# Editing a nanobody against a dirigent protein

The target was a dirigent protein from Dorcoceras hygrometricum.

Target sequence: MMGKPDMSKSFLIYSLIFVAAISGAFAKTGASKDPEPVDKWFAGLKKSLVPKFKFIEIYIQDIRGAANQTVWLVAQSNISATSPTFFGQVYLADNILTTTPKFESTRLGRAQGFGAFSDLEVPALFYSWILAFTSGEYKGSTLSISGRNQVLDYSSEFSIVGGTGHFRMASGIAIGANFLPRDARGIAVLKYTLYFTYY

Starting nanobody, numbered sequentially: EVKLVESGGGLVQPGGSLRLSCAASGSIFRFRNMGWYRQTPGKQRDLVADINYNGRTFYGDSVKGRFTISRDNTKNTVYLQMNSLKPEDTAVYYCYGFDFADQLYWGQGTQVTVSS

Predicted starting complex, target first:
Amino acid sequence: MMGKPDMSKSFLIYSLIFVAAISGAFAKTGASKDPEPVDKWFAGLKKSLVPKFKFIEIYIQDIRGAANQTVWLVAQSNISATSPTFFGQVYLADNILTTTPKFESTRLGRAQGFGAFSDLEVPALFYSWILAFTSGEYKGSTLSISGRNQVLDYSSEFSIVGGTGHFRMASGIAIGANFLPRDARGIAVLKYTLYFTYY
Amino acid sequence: EVKLVESGGGLVQPGGSLRLSCAASGSIFRFRNMGWYRQTPGKQRDLVADINYNGRTFYGDSVKGRFTISRDNTKNTVYLQMNSLKPEDTAVYYCYGFDFADQLYWGQGTQVTVSS
């Protein structure tokens, strides 16, 4: 989302793997390790292609209508002004990742990317985002997320289509849901639940 | 031009009830979220309640269990049923709405006074 608090925000498979454990691992102050150098990682992968499974639950703080807003309209066309679906509007976001819904909780990184209203008949956005981990156990890594958000849905399913650092060759799904509506500070909270494999 | 118009405020005794209404007009779209904030003099606006297009609700901690938000999507109208009112609920109540792009719209406010 965007804002979209709403009950929505952002966006991935390969296999849908039911992992019973819910991890708040990013809340822990575990030692940050640099990702393995690419050459060494690839040599190991060529010897044994065994996927690792991960479940992550995080919260995105989406700020709009305030001096410190993290989401900006960056493009639109004349058709957008008369489109009931806002067709043609493009938003760019640099949202804060946190361990709990509270804005003040531990910051894990940033959710960065764009959403474009891309459906003439339904208010729906195409999202292409990364989760960039800037602290905690996976500092320096990213996950790439892509998919469609229908803004009237409570939640949306997105593809995790890749990753970097600790999450190379990531594949899976992300369930984005509007968790808390936008408050007087302009902050809406989105909950992302990530189910993915990586190598 | 989208306009939000509140009604239903007034004076009520502690333990009493009021029902606020807020209607949106001039919109070619329905709001994704509608809700209510309140403000007492000298303080920031506090979230009271929010409801999305599909009926999912959220309440501020101080009103949970006492207030009920609902909406009529065909009329672009949101309602706030306020029960078990306390003197600390005295405030100006502002209706708001977020469109599909999270553009925020405010009403003019309606005074609610709970006086013992």

All structures and binding effects here were computed, and none was measured.

1. The first variant combined F58R in CDR2 with D102Y in CDR3. Phe58 had no steady contact, while Asp102 formed salt bridges with the target's Arg64 and Arg182, despite lying near its like-charged Asp62. The predicted verdict was reduced binding. No reliable pose emerged. Losing the salt bridges may have hurt, but the two edits could not be separated.

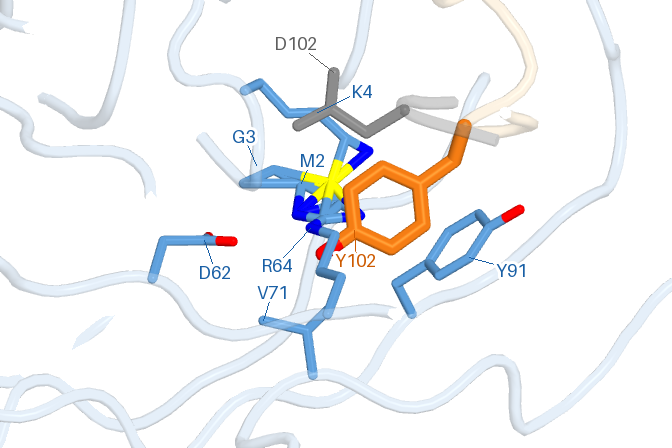
D102Y laid onto the earlier pose near target Asp62, Arg64 and Tyr91, with the old side chain gray, the new one orange and the target blue. These views use one predicted model apiece and draw its polar contacts as dashes; the text goes by what most predictions agree on, which may be fewer bonds.

2. F29M replaced a CDR1 ring that rested against the target's Phe86. After this edit, the binder showed a predicted loss in affinity relative to the running best, still the starting design. Its placement became uncertain, perhaps because flexible methionine was a poorer partner for an aromatic ring.

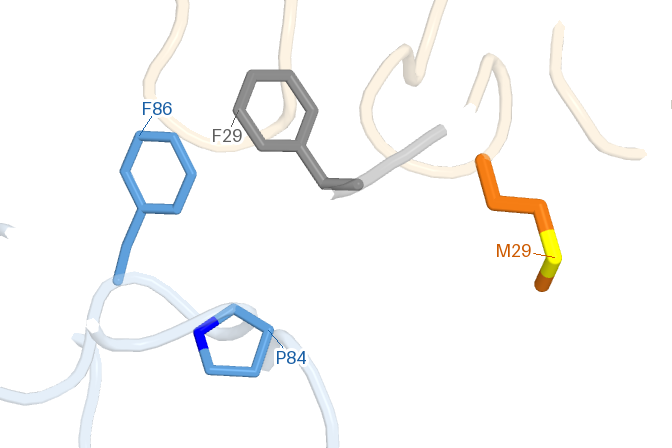
F29M laid onto the earlier pose beside target Pro84 and Phe86.

3. D102N changed only the aspartate that paired with the target's Arg64 and Arg182. From what the model said, it likely diminished binding, and the pose was unreliable. Asparagine is about the same size but neutral, which suggested that the charge mattered between these arginines.

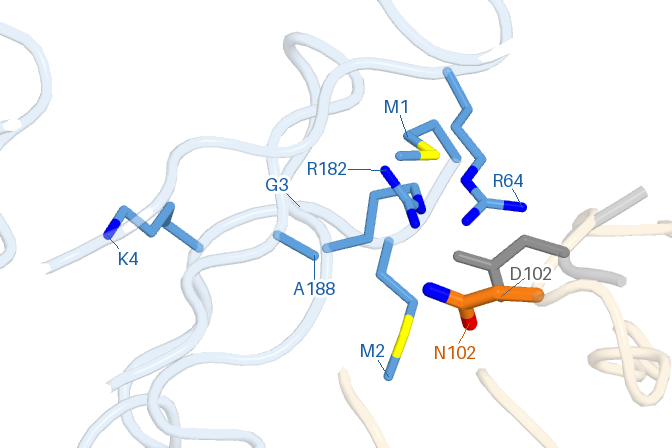
D102N with target Arg64 and Arg182.

4. D50T and F58H altered two CDR2 residues, neither of which touched the target consistently. The computed verdict on the pair was reduced binding. The variant had no dependable pose, and the contacts offered no explanation.

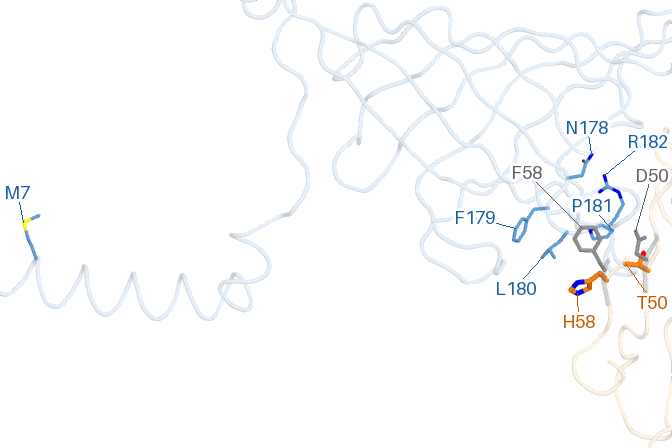
D50T and F58H near target Leu180, Pro181 and Arg182.

5. R32V replaced a CDR1 arginine lying against the target's Val151, and D102E lengthened the acid that bridged its Arg64 and Arg182. The modelled affinity fell below that of the running best, and the binder could not be placed with confidence. Keeping a negative charge at 102 was not enough here, although either edit could have been responsible.

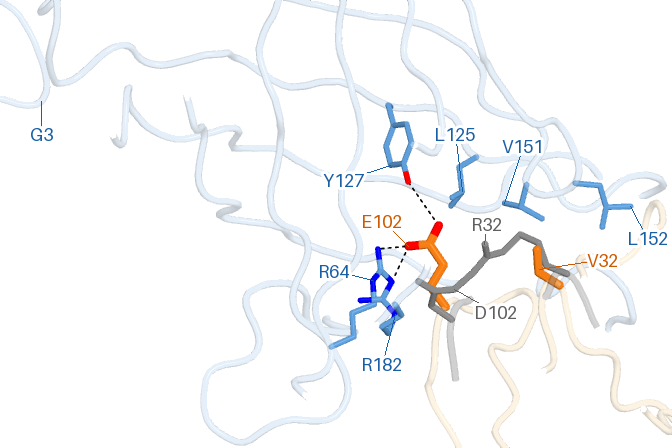
R32V and D102E with target Arg64, Val151, Leu152 and Arg182.

6. R56V shortened a CDR2 side chain that leaned on the target's Tyr154. According to the model, it likely had little effect on binding, and it was not kept. Val56 only grazed the target's Ser8, the pose shifted, and the binder's Arg32 lost touch with target Val151. Those lost contacts apparently contributed little in this design.

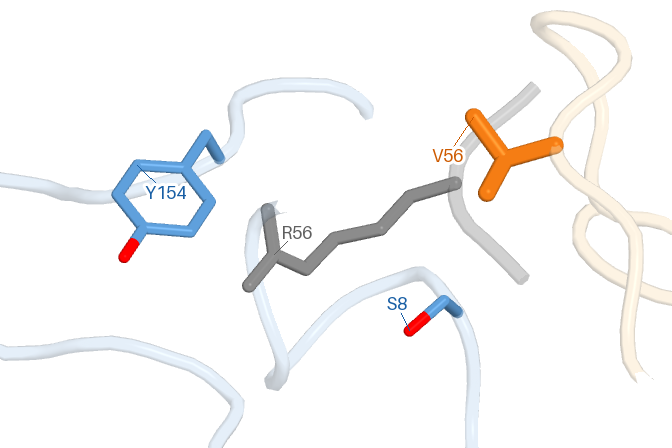
R56V with target Ser8 and Tyr154.

7. A101G removed a CDR3 methyl group nestled among the target's Phe86, Tyr91 and Phe117. The alanine's backbone also hydrogen-bonded to target Arg64. The predicted verdict was weaker binding, with no trustworthy pose. Glycine probably left a gap among the rings and loosened the loop.

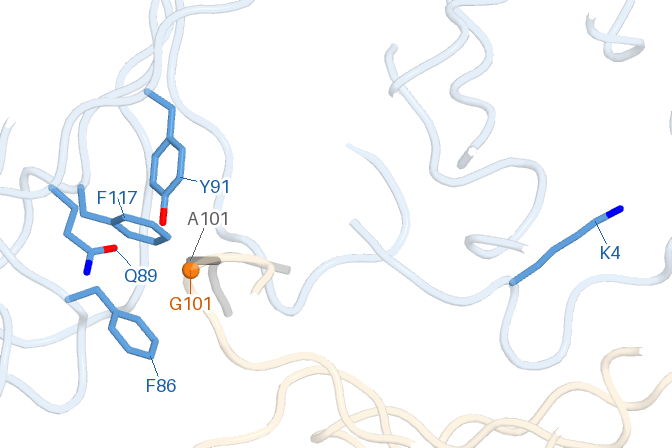
A101G among target Phe86, Tyr91 and Phe117.

8. F100I changed the CDR3 residue that contacted the target's Phe86, Phe117, Pro123, Val151 and Leu152. After this edit, the binder showed a large predicted gain in affinity, and the variant became the running best. Ile100 gave up Leu152, added Thr85 and kept the other contacts. The pose shifted, so that the binder's Arg32 hydrogen-bonded to target Asn178 and the Val151 backbone, and its Asp102 packed against target Arg182. The smaller, branched side chain seemed to suit this hydrophobic patch and let neighboring residues settle.

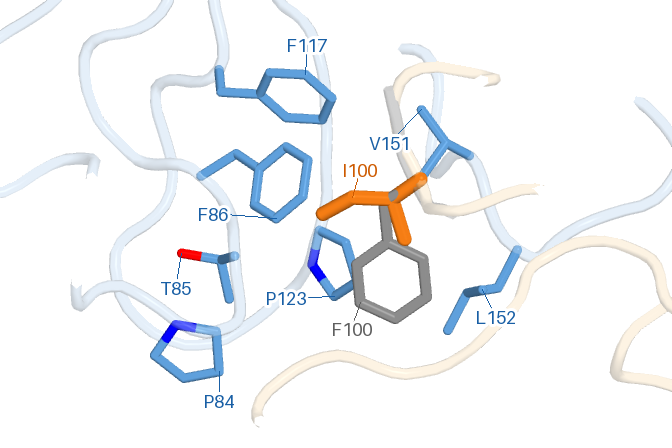
F100I with target Thr85, Phe86, Phe117, Pro123, Val151 and Leu152.

9. F98L replaced a CDR3 ring lying against the target's Arg182, while I100F restored phenylalanine at the hydrophobic patch. From what the model said, the pair likely diminished binding greatly. Leu98 found no steady partner, Phe100 did not hold target Thr85, and the binder's Arg32 lost both hydrogen bonds as the pose moved. This fitted a preference for isoleucine at 100, though losing the Arg182 contact may also have counted.

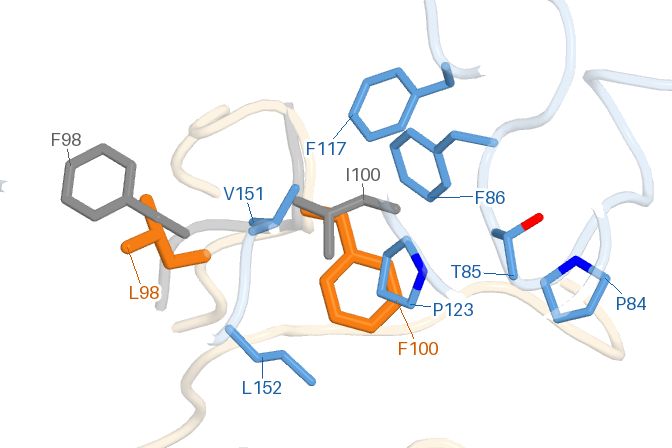
F98L and I100F, shown with target Thr85, Phe86, Phe117 and Val151.

10. D99W put tryptophan in place of a CDR3 aspartate that touched the target's Phe86. The computed verdict was sharply reduced binding, and no clear pose remained. Although an aromatic partner lay nearby, the large ring may have crowded the loop or disturbed its shape.

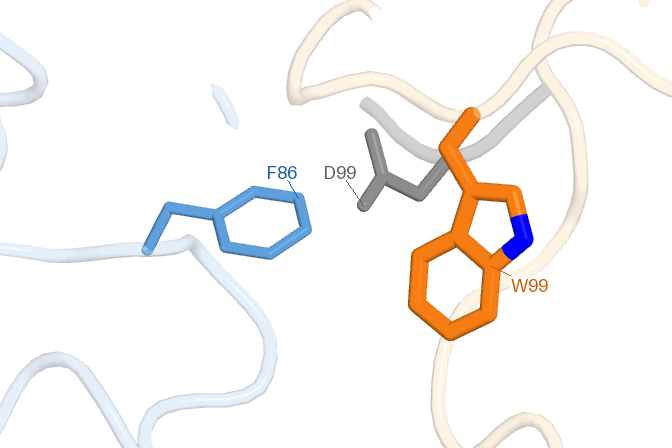
D99W beside target Phe86.

11. R32F replaced the arginine that now packed against the target's Val151 and hydrogen-bonded to its backbone and to Asn178. The binder showed a large predicted loss in affinity relative to the running best, and its pose became uncertain. A rigid, uncharged ring probably suited this partly polar site less than a flexible, basic chain.

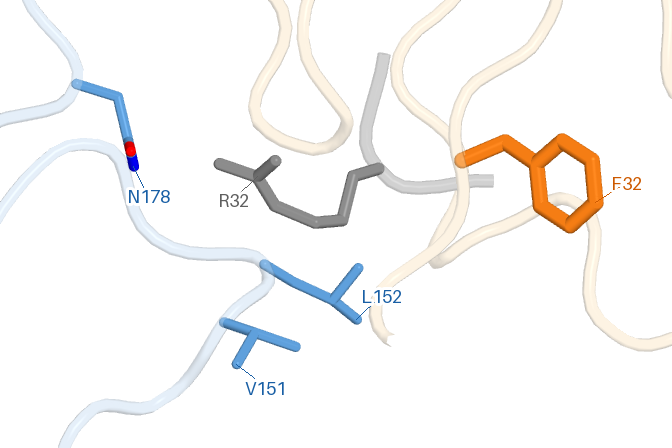
R32F laid onto the earlier pose near target Val151, Leu152 and Asn178.

12. R32Y changed the same arginine and was paired with F58W. In the running best, Phe58 rested on the target's Leu180 and Pro181. The model indicated that these edits likely weakened binding severely, and it gave no firm placement. The result echoed the earlier ring at 32, so the effect of tryptophan at 58 remained unknown.

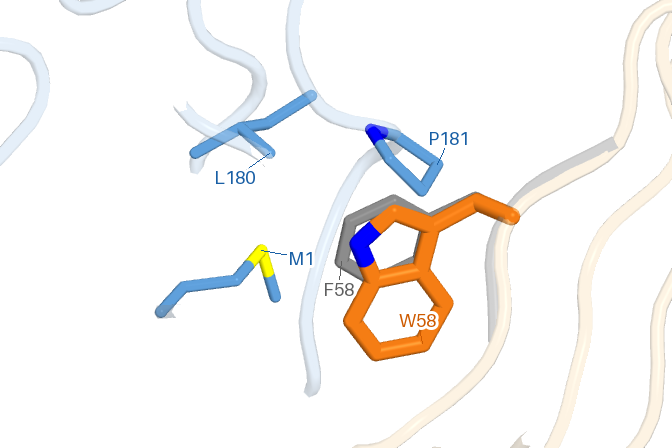
F58W laid onto the earlier pose beside target Leu180 and Pro181.

13. I28H replaced a CDR1 residue in contact with the target's Thr82, and N52L replaced a CDR2 residue that only brushed its Tyr154. The predicted verdict was greatly reduced binding, without a reliable pose. Histidine may have packed less well than isoleucine, but neither edit was tested alone.

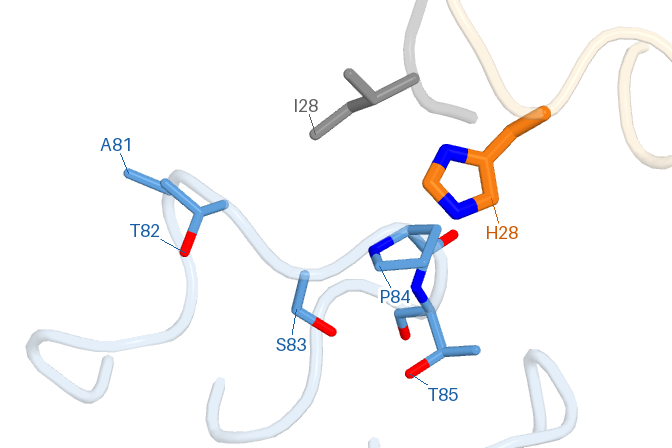
I28H laid onto the earlier pose near target Thr82, Ser83 and Pro84.

14. R32K swapped the arginine bonded to the target's Val151 and Asn178 for lysine, and F98E put an acid in place of the ring against target Arg182. After these edits, the binder showed a predicted gain in affinity, and both were carried into the new running best. Glu98 formed a salt bridge with Arg182, while Lys32 only skimmed target Val151, Leu152 and Asn178. The binder's Arg30 and Leu47 gained packing against target Pro123 and Pro181, respectively, and its Asn54 hydrogen-bonded to target Asp153. The new charge pair was a plausible cause, though it was not isolated. Arg32's hydrogen bonds were evidently dispensable in this combination.

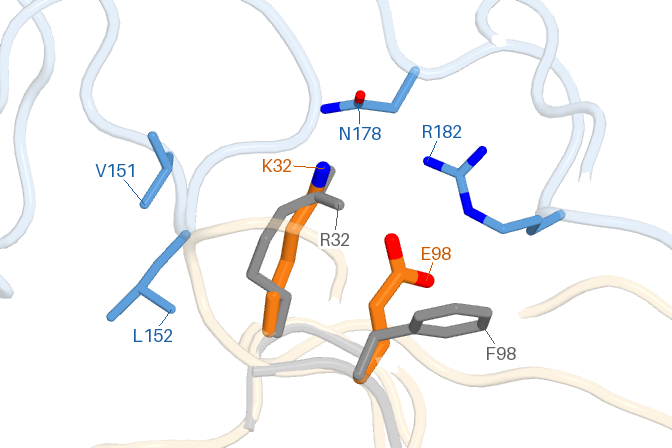
R32K and F98E with target Val151, Leu152, Asn178 and Arg182.

15. N52K lengthened a residue that lightly touched the target's Leu152, Asp153 and Tyr154. From what the model said, it likely diminished binding. Lys52 made no salt bridge with Asp153 and merely grazed Asn178. As the pose shifted, the binder's Asn54 lost its hydrogen bonds to target Leu152 and Asp153, and its Tyr37 stopped packing against target Ala184. The longer chain may have nudged CDR2 out of place.

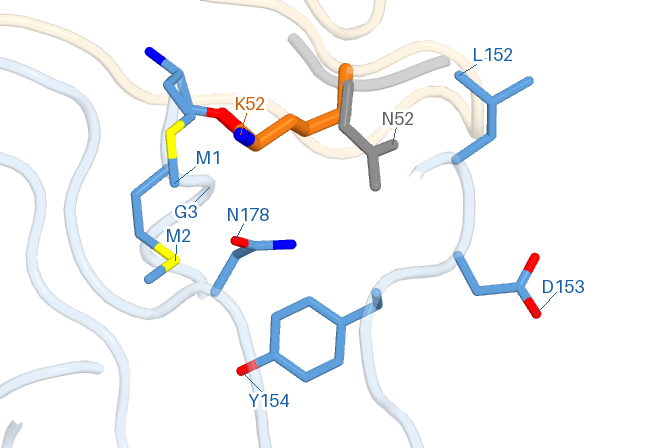
N52K near target Leu152, Asp153, Tyr154 and Asn178.

The best design overall was variant 14, carrying R32K, F98E and F100I. It had a confidently modelled interface and was predicted to bind far better than the start.

Final sequence: EVKLVESGGGLVQPGGSLRLSCAASGSIFRFKNMGWYRQTPGKQRDLVADINYNGRTFYGDSVKGRFTISRDNTKNTVYLQMNSLKPEDTAVYYCYGEDIADQLYWGQGTQVTVSS

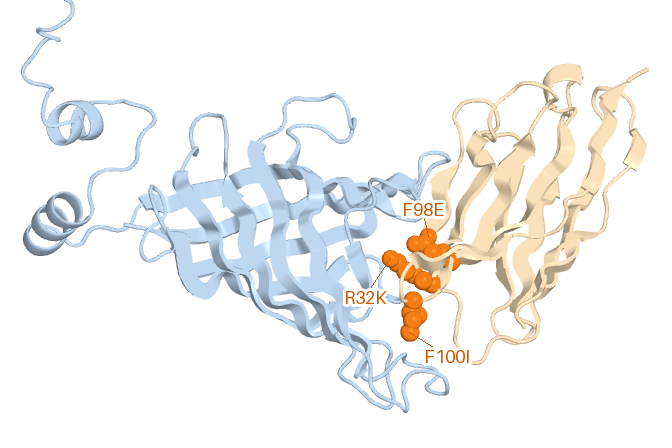
The final complex, with the target pale blue, the binder pale orange and side chains that differ from the start as orange spheres.

The predictions favored a binder that met the target's hydrophobic patch around Phe86 and Phe117 with compact CDR3 side chains: isoleucine over phenylalanine at 100, and alanine over glycine at 101. Around target Phe86, they also preferred the binder's Phe29 to methionine and its Asp99 to tryptophan. The target's arginines were best served by acids, with Asp102 bridging Arg64 and Arg182, and Glu98, tested only alongside Lys32, also pairing with Arg182.

At the edges, the favored design kept a flexible, basic residue at 32 and a small, polar one at 52. Its Tyr37 and Asn54 hydrogen-bonded to the target's backbone, and its Phe58 covered target Leu180 and Pro181. Position 56 tolerated valine in the starting design. The predictions argued against rings at 32, extra bulk at 52 or 99, and removing the charge at 102.